Student: The nanobody in this design run covers one face of an ABM domain-containing protein from Alphaproteobacteria, a face built from a strand and nearby helices. These are the two chains, each numbered straight along the sequence shown.

Target: MILIEGTVRIPPANLEKARGVMEQMIRASRAEAGCIDYAYSVDVLDPGLIRVNERWESREALAAHFKTAHMATWRSFFPELGITDRSLRLYEADPEPI

Starting nanobody: QVQLVESGGGVVQTGDSLMLSCTVSGHLSNIISMGWFRQTPRKQREFVAAIIVSDDYLIYGNSVKGRFTVSRDNAKNMVYLRMNSLKPEDTAVYFCAVEQLLRESPRSGELVFYWGQGTQVTVSS

Structure prediction before any mutation:
Amino acid sequence: MILIEGTVRIPPANLEKARGVMEQMIRASRAEAGCIDYAYSVDVLDPGLIRVNERWESREALAAHFKTAHMATWRSFFPELGITDRSLRLYEADPEPI
Amino acid sequence: QVQLVESGGGVVQTGDSLMLSCTVSGHLSNIISMGWFRQTPRKQREFVAAIIVSDDYLIYGNSVKGRFTVSRDNAKNMVYLRMNSLKPEDTAVYFCAVEQLLRESPRSGELVFYWGQGTQVTVSS
């Protein structure tokens, strides 16, 4: 399993403008083969901080995700939306059930 | 860090060809993708083309498919955009872009995305 987690920063004034673009990215990513989870969340204590969480079944599923048009489209909006301070990490791990 | 420097922009006529180059330098391990975006007079940045480095898979935006070719020279750490059959609507600032996995261990790393400063392409009627 591949876990991607981290944060991006967006000016809070741009959140409403960003909502449609983020929704489109999330829905398209969740529809990909091998996507277990894909989510963007606003931090309740910091409205300019968006937490990113992704889970992929395999390296191959993630590699296919990088090839998608919706990934490229999402990145093209970063300057207009003022998205900065992207800090994402990738882990290869299988969580233990508890 | 990765640094990106674009070159090869200029003023050309409708129907001309042009080749853009991007020099990729710095710490170059585990590059995921190399590619091109453009910013048109509308101010919205648009995806143009990319190469997925692991298998040289090529991705093109719909507006340039069939006219543009992305390629790379791994020995020189260069990525290229050959633009054929240029139209006035191709007028834009063209940005090189790279995504990298900065490995911290065999099973973890940081995902980093880099933009170049851009090169202007102007296509006259």

What does that surface offer a binder?

Tutor: Two kinds of footing. The target's strand from L88 to A93 presents backbone groups, along with the side chains of R89, L90, Y91 and E92. The helical part presents F66, K67, A72, R75, S76, F77 and P79, with R59 and R86 close by. The binder's CDR3 lies along the strand, its CDR2 works mostly around K67, and its framework residues F37, Q44, R45 and F47 rest on the stretch from A72 to P79. Everything here is computed, not measured: the structures are models, and the changes in binding come from a model's scoring of those predicted interfaces.

Student: Start with CDR3. What if the substitution is G109->K?

Tutor: In the starting design, the binder's G109 shares a backbone-to-backbone hydrogen bond with the target's L90. The lysine variant ranks far worse, so the start remains the incumbent. The model no longer settles on a dependable arrangement, so new contacts can't be read. One inference is that this spot suits glycine, which has no side chain, and lysine adds a long, charged one.

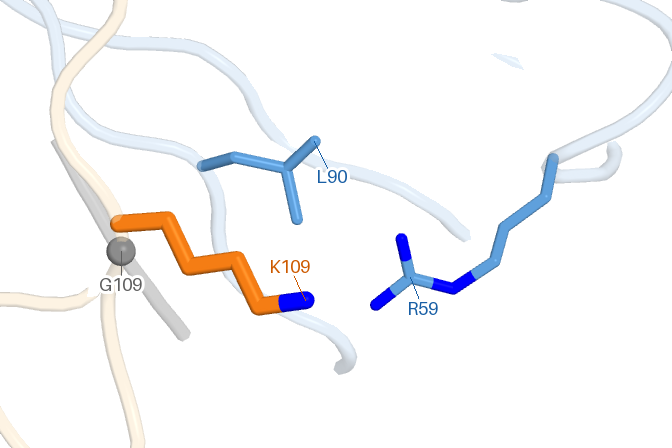
Close-up of G109->K, with the old side chain in gray, the new one in orange, and target residues R59 and L90 in blue. The close-ups each come from a single predicted structure, whose polar contacts are dashed; some don't hold up in repeat predictions, and the text doesn't count them.

Student: Next is R103->Y, also in CDR3. What was the arginine doing?

Tutor: It forms a salt bridge with the target's E92, though it also sits near R59, which carries the same charge. The variant is predicted to be harmful, and the incumbent stays. Y103 hydrogen-bonds to R59, and the binder's L101 now rests on L90, but the salt bridge is gone. Tyrosine is uncharged, so losing the attraction to E92 probably outweighs those gains.

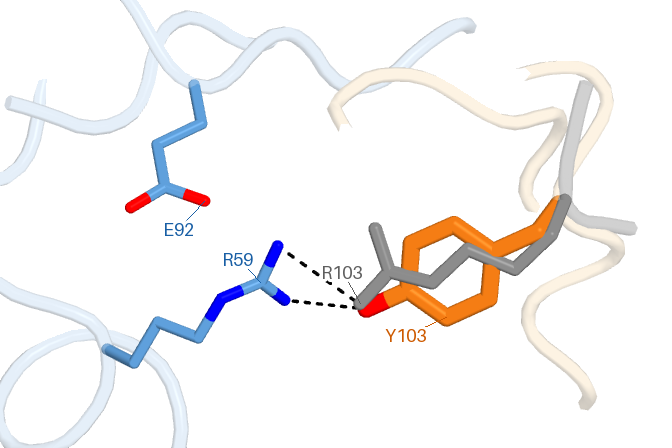
Close-up of R103->Y, with target residues R59 and E92.

Student: Now a pair in CDR2, V53->P with S54->E. Did either residue touch the target?

Tutor: Neither had a steady contact. Together the two substitutions rank better, and this variant becomes the incumbent. P53 still has no lasting contact, E54 only grazes A63, and the binder's I52 even loses its packing against F66. The contacts don't explain the gain, and since the two changes came together, neither can be given the credit.

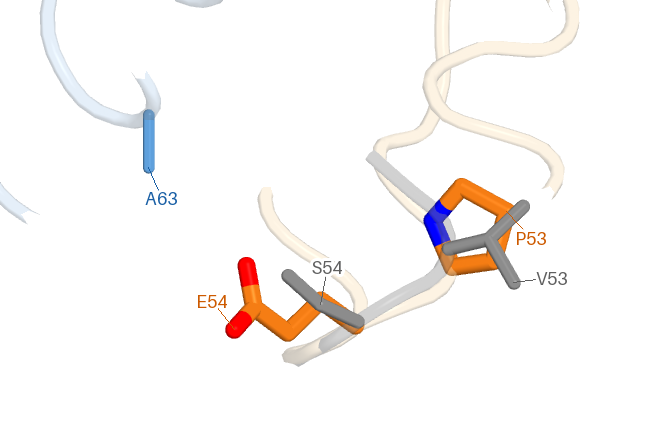
Close-up of V53->P and S54->E, with target residue A63.

Student: On that new incumbent, Y57->V is combined with G109->L. What was at stake?

Tutor: Y57, in CDR2, packs against the target's K67, and G109 holds its backbone bond to L90. The double variant is expected to be a far weaker binder, so it is dropped. The model finds no reliable arrangement for either new residue. Leucine, like lysine, puts a side chain where glycine had none, which may be part of the trouble, but the pair doesn't show how much valine contributes.

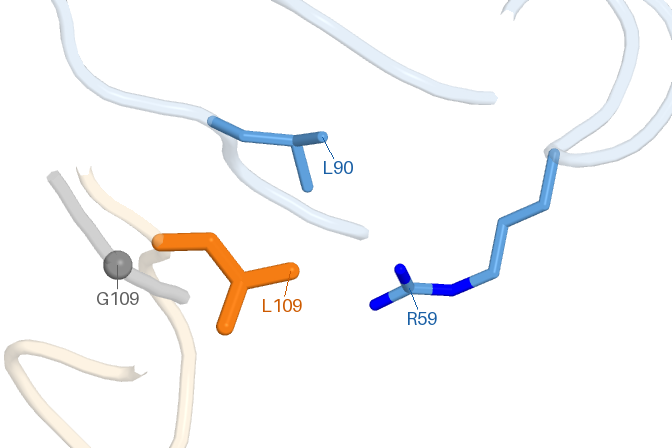
Close-up of G109->L, with target residues R59 and L90.

Student: Could a large aromatic do better there, as in G109->W?

Tutor: The glycine's only listed contact is that backbone bond with L90. With tryptophan the variant ranks worse, and the incumbent holds. The loss is plain, though not among the large ones. W109 keeps the bond and packs on R59, L90 and E92, while L111 gains R89 and L90 but gives up I4. Meanwhile R103 loses its salt bridge with E92. The bulky ring has probably cost the binder that charge pair.

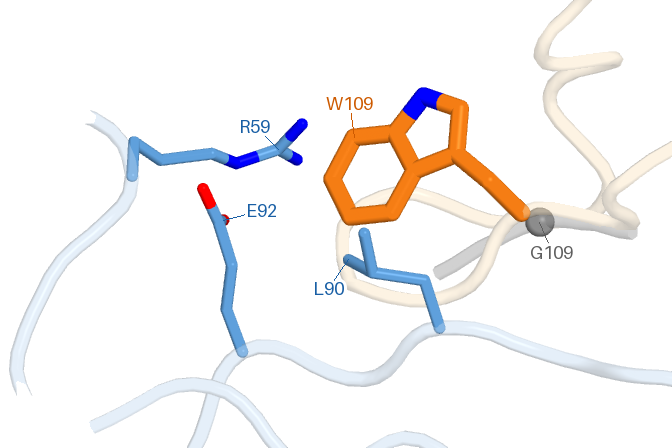
Close-up of G109->W, with target residues R59, L90 and E92.

Student: Here is a gentler one in CDR2, I59->V. Does it change much?

Tutor: I59 packs on the target's K67. Even this small trim is predicted to be harmful, and the incumbent is kept. V59 still packs on K67, so the list of contacts shows no difference. Valine is smaller than isoleucine, so it may simply cover that lysine less well.

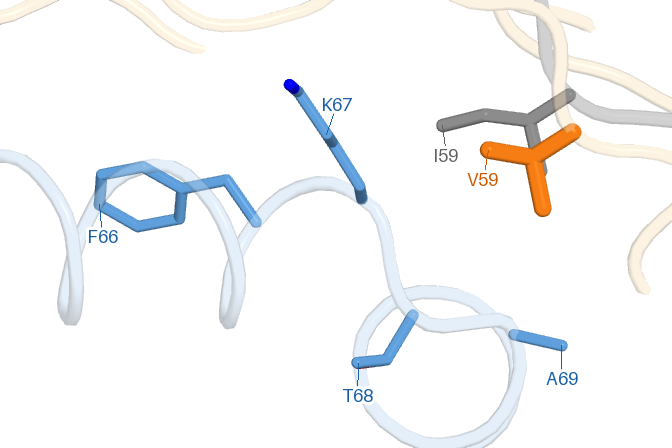
Close-up of I59->V, with target residues F66, K67, T68 and A69.

Student: E104->W would remove a charge from CDR3. What did the glutamate hold?

Tutor: It makes a salt bridge with the target's R89. The tryptophan variant ranks better and becomes the incumbent, carrying P53 and E54 along with it. W104 packs on both R89 and Y91, and the framework residue W115 gains packing on P79. A broad aromatic side chain can lie against an arginine and a tyrosine alike, which plausibly makes up for the lost charge pair.

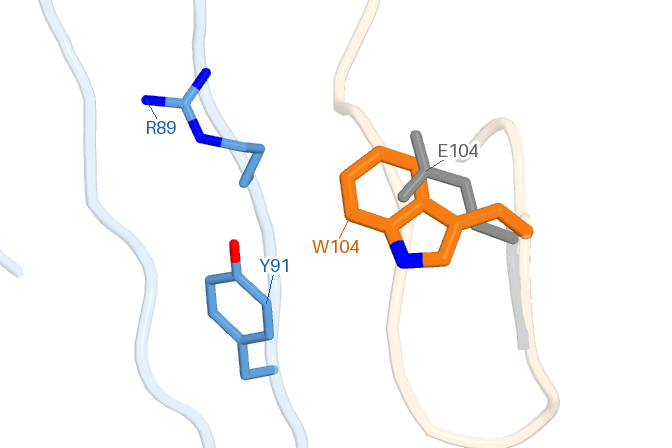
Close-up of E104->W, with target residues R89 and Y91.

Student: Back to position 109, this time with G109->T, a small polar residue.

Tutor: Again the backbone bond with L90 is what the glycine provides. The threonine variant is predicted to be very harmful, and the incumbent stays. The nanobody now sits differently on the target, with T109 bonding to R86 through both its backbone and its side chain. Adding even a modest side chain may disfavor the original placement.

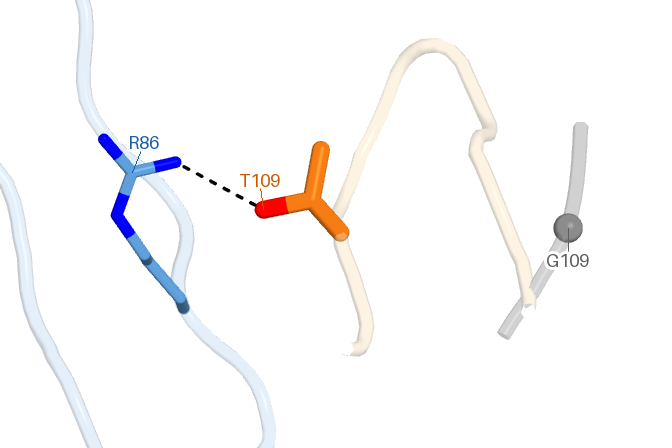
Close-up of G109->T, with the old binder laid onto the new pose and target residue R86.

Student: Then what about G109->S, the smallest polar side chain?

Tutor: The same bond to L90 is in play, and this time it survives. Even so, the variant ranks far worse and is not carried forward. R103 loses its salt bridge with E92, and R107 loses both its packing on E92 and its side chain's hydrogen bond to that residue's backbone. Keeping the L90 bond is evidently not enough. The shared feature of all the replacements here is an added side chain, but size alone can't be the rule, since serine ranks far worse while bulky tryptophan's loss is milder.

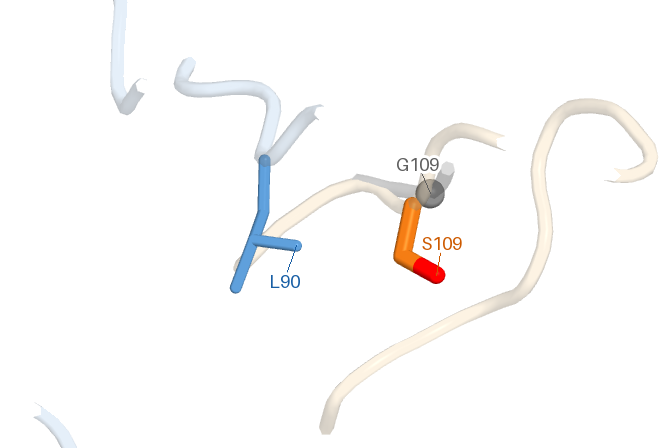
Close-up of G109->S, with target residue L90.

Student: Another double: Y57->P in CDR2 and P106->S in CDR3. What did those two touch?

Tutor: Y57 packs on K67, while P106 only skims R59 and E92. Together the substitutions are expected to make a much weaker binder, and the incumbent remains. P57 still packs on K67 and S106 still skims the same two residues, but W115 loses its packing on P79. Proline has no aromatic ring to lay on the lysine, which may matter, though the pair doesn't separate one change from the other.

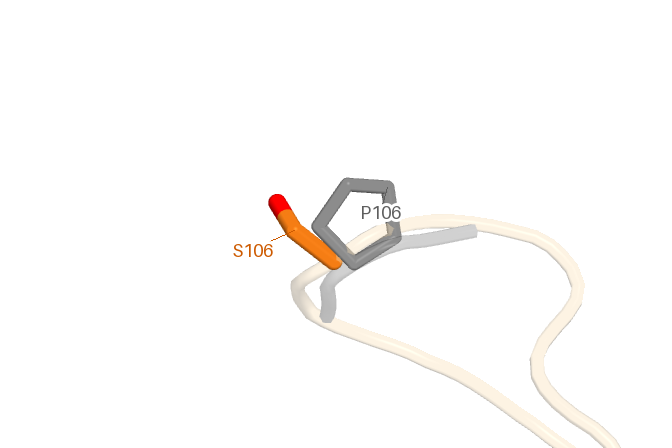
Close-up of P106->S, where no target residue is close enough to be drawn.

Student: Position 106 alone, then: P106->Q.

Tutor: The proline makes only that light contact with R59 and E92. The variant is predicted to be harmless, ranking about level with the incumbent, which is kept. Q106 makes a backbone hydrogen bond to R59, and E99 adds packing on F66. Those additions bring no clear predicted benefit, and the contacts don't say why.

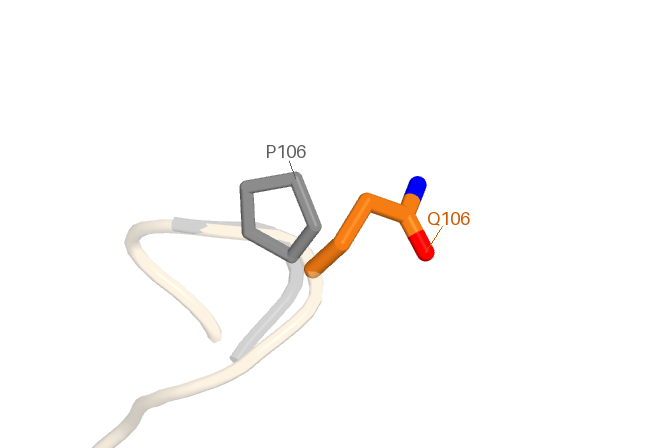
Close-up of P106->Q, where no target residue is close enough to be drawn.

Student: Would a greasy residue serve at E99->L?

Tutor: E99 forms salt bridges with two target arginines, R75 and R86, and packs on R75 as well. The leucine variant ranks far worse, so the glutamate stays. L99 packs on F66 instead, and W115 loses P79. Leucine has no charge to offer two arginines, and one hydrophobic contact probably can't repay that.

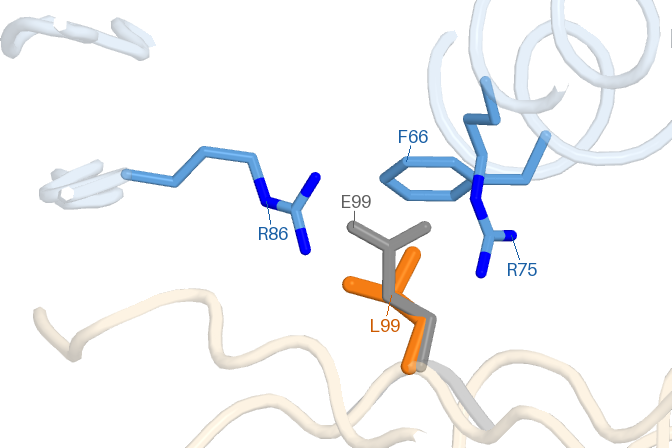
Close-up of E99->L, with target residues F66, R75 and R86.

Student: S108->G looks tiny. What was the serine's job?

Tutor: It packs on the target's Y91. Small as it is, the substitution is predicted to be severely harmful, and the incumbent is unchanged. No trustworthy placement emerges from the model. Glycine lacks the side chain that met Y91 and is more flexible, so the loop may hold its shape less well.

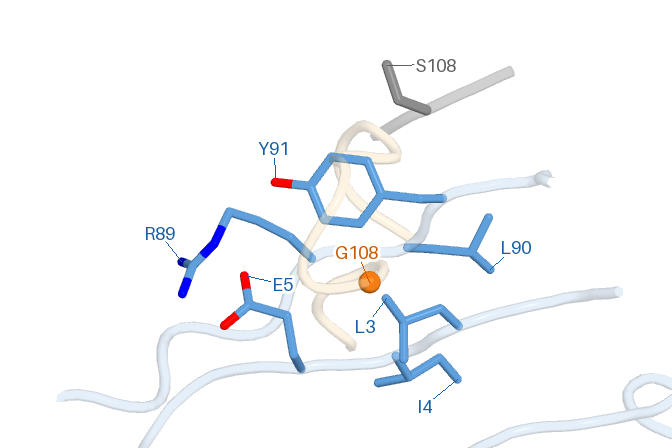
Close-up of S108->G, with the variant laid onto the earlier design's pose and target residues L3, I4, E5, R89, L90 and Y91.

Student: And R103->G, at the arginine we met earlier?

Tutor: That arginine still pairs with E92 and still sits near R59. Glycine ranks far worse, a bigger drop than tyrosine showed, and is not adopted. G103 has no steady contact with the target. Both replacements give up the positive charge facing E92, and glycine offers nothing in its place.

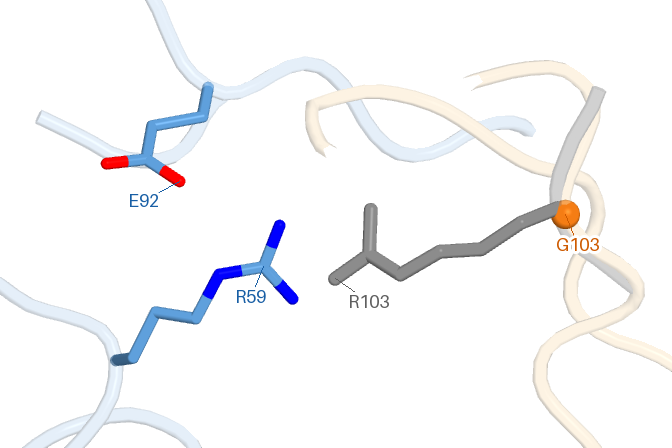
Close-up of R103->G, with target residues R59 and E92.

Student: D55->L in CDR2 also removes a charge. What did the aspartate do?

Tutor: It makes a salt bridge with the target's K67. The leucine variant is expected to be a far weaker binder, and the incumbent holds. The model offers no arrangement worth reading for contacts. Leucine can't pair with the lysine's positive charge, which is the likeliest cause.

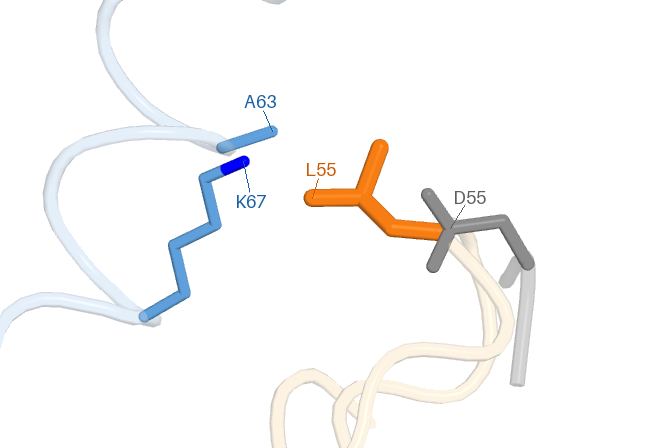
Close-up of D55->L, with target residues A63 and K67.

Student: Last, S33->W in CDR1. Was the serine in contact with anything?

Tutor: Nothing steady. The tryptophan variant ranks better and becomes the incumbent. W33 makes only light contact with F66 and R75, so the visible gain is modest. A large aromatic beside a phenylalanine and an arginine is a reasonable explanation, but a tentative one.

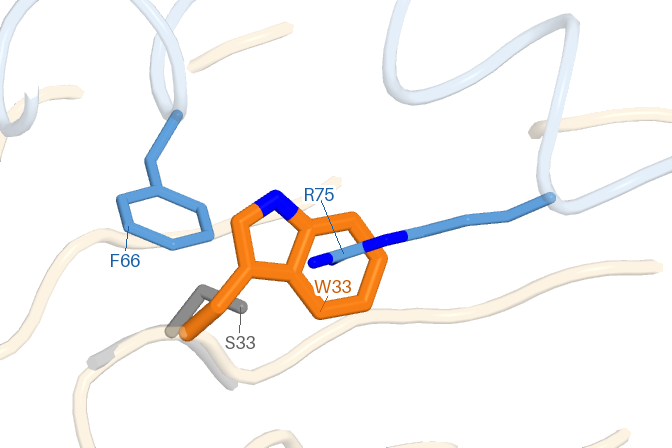
Close-up of S33->W, with target residues F66 and R75.

Student: So which design finishes on top?

Tutor: The one carrying S33->W, V53->P, S54->E and E104->W. It ranks far better than the start, and its modelled interface is confident, though whether it truly binds is unknown.

Final nanobody: QVQLVESGGGVVQTGDSLMLSCTVSGHLSNIIWMGWFRQTPRKQREFVAAIIPEDDYLIYGNSVKGRFTVSRDNAKNMVYLRMNSLKPEDTAVYFCAVEQLLRWSPRSGELVFYWGQGTQVTVSS

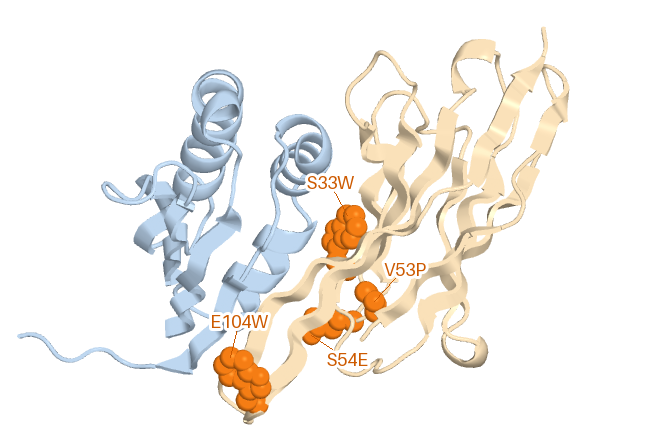
The whole final complex, with the target in pale blue, the binder in pale orange, and the side chains that differ from the start shown as orange spheres.

Student: What does this target want from a binder, then?

Tutor: The predictions favor matching its charges first. They favor an acid at 99 for R75 and R86, an acid at 55 for K67, and an arginine at 103 for E92; every uncharged replacement tried at these positions ranks worse. Along the strand, they favor glycine at 109, where all five alternatives lose, four in single substitutions and leucine only in a pair. They also favor serine over glycine at 108, against Y91.

Aromatics look useful in selected places: tryptophan at 104 over R89, where it outranks a salt bridge, and tryptophan at 33 near F66 and R75. Around K67, isoleucine is preferred to valine at 59. Tyrosine at 57 seems worth keeping, but both of its replacements came in pairs, so that lesson is less certain. The same caution applies to P53 and E54, which help as a pair for reasons the contacts don't show. Position 106 tolerates glutamine. The framework contacts on A72 to P79 persist in the final model, but no substitution tested them directly.

What to avoid, by these predictions, is trading a charge pair for a greasy contact near the arginines or K67, or adding a side chain at 109, even one that keeps the bond to L90.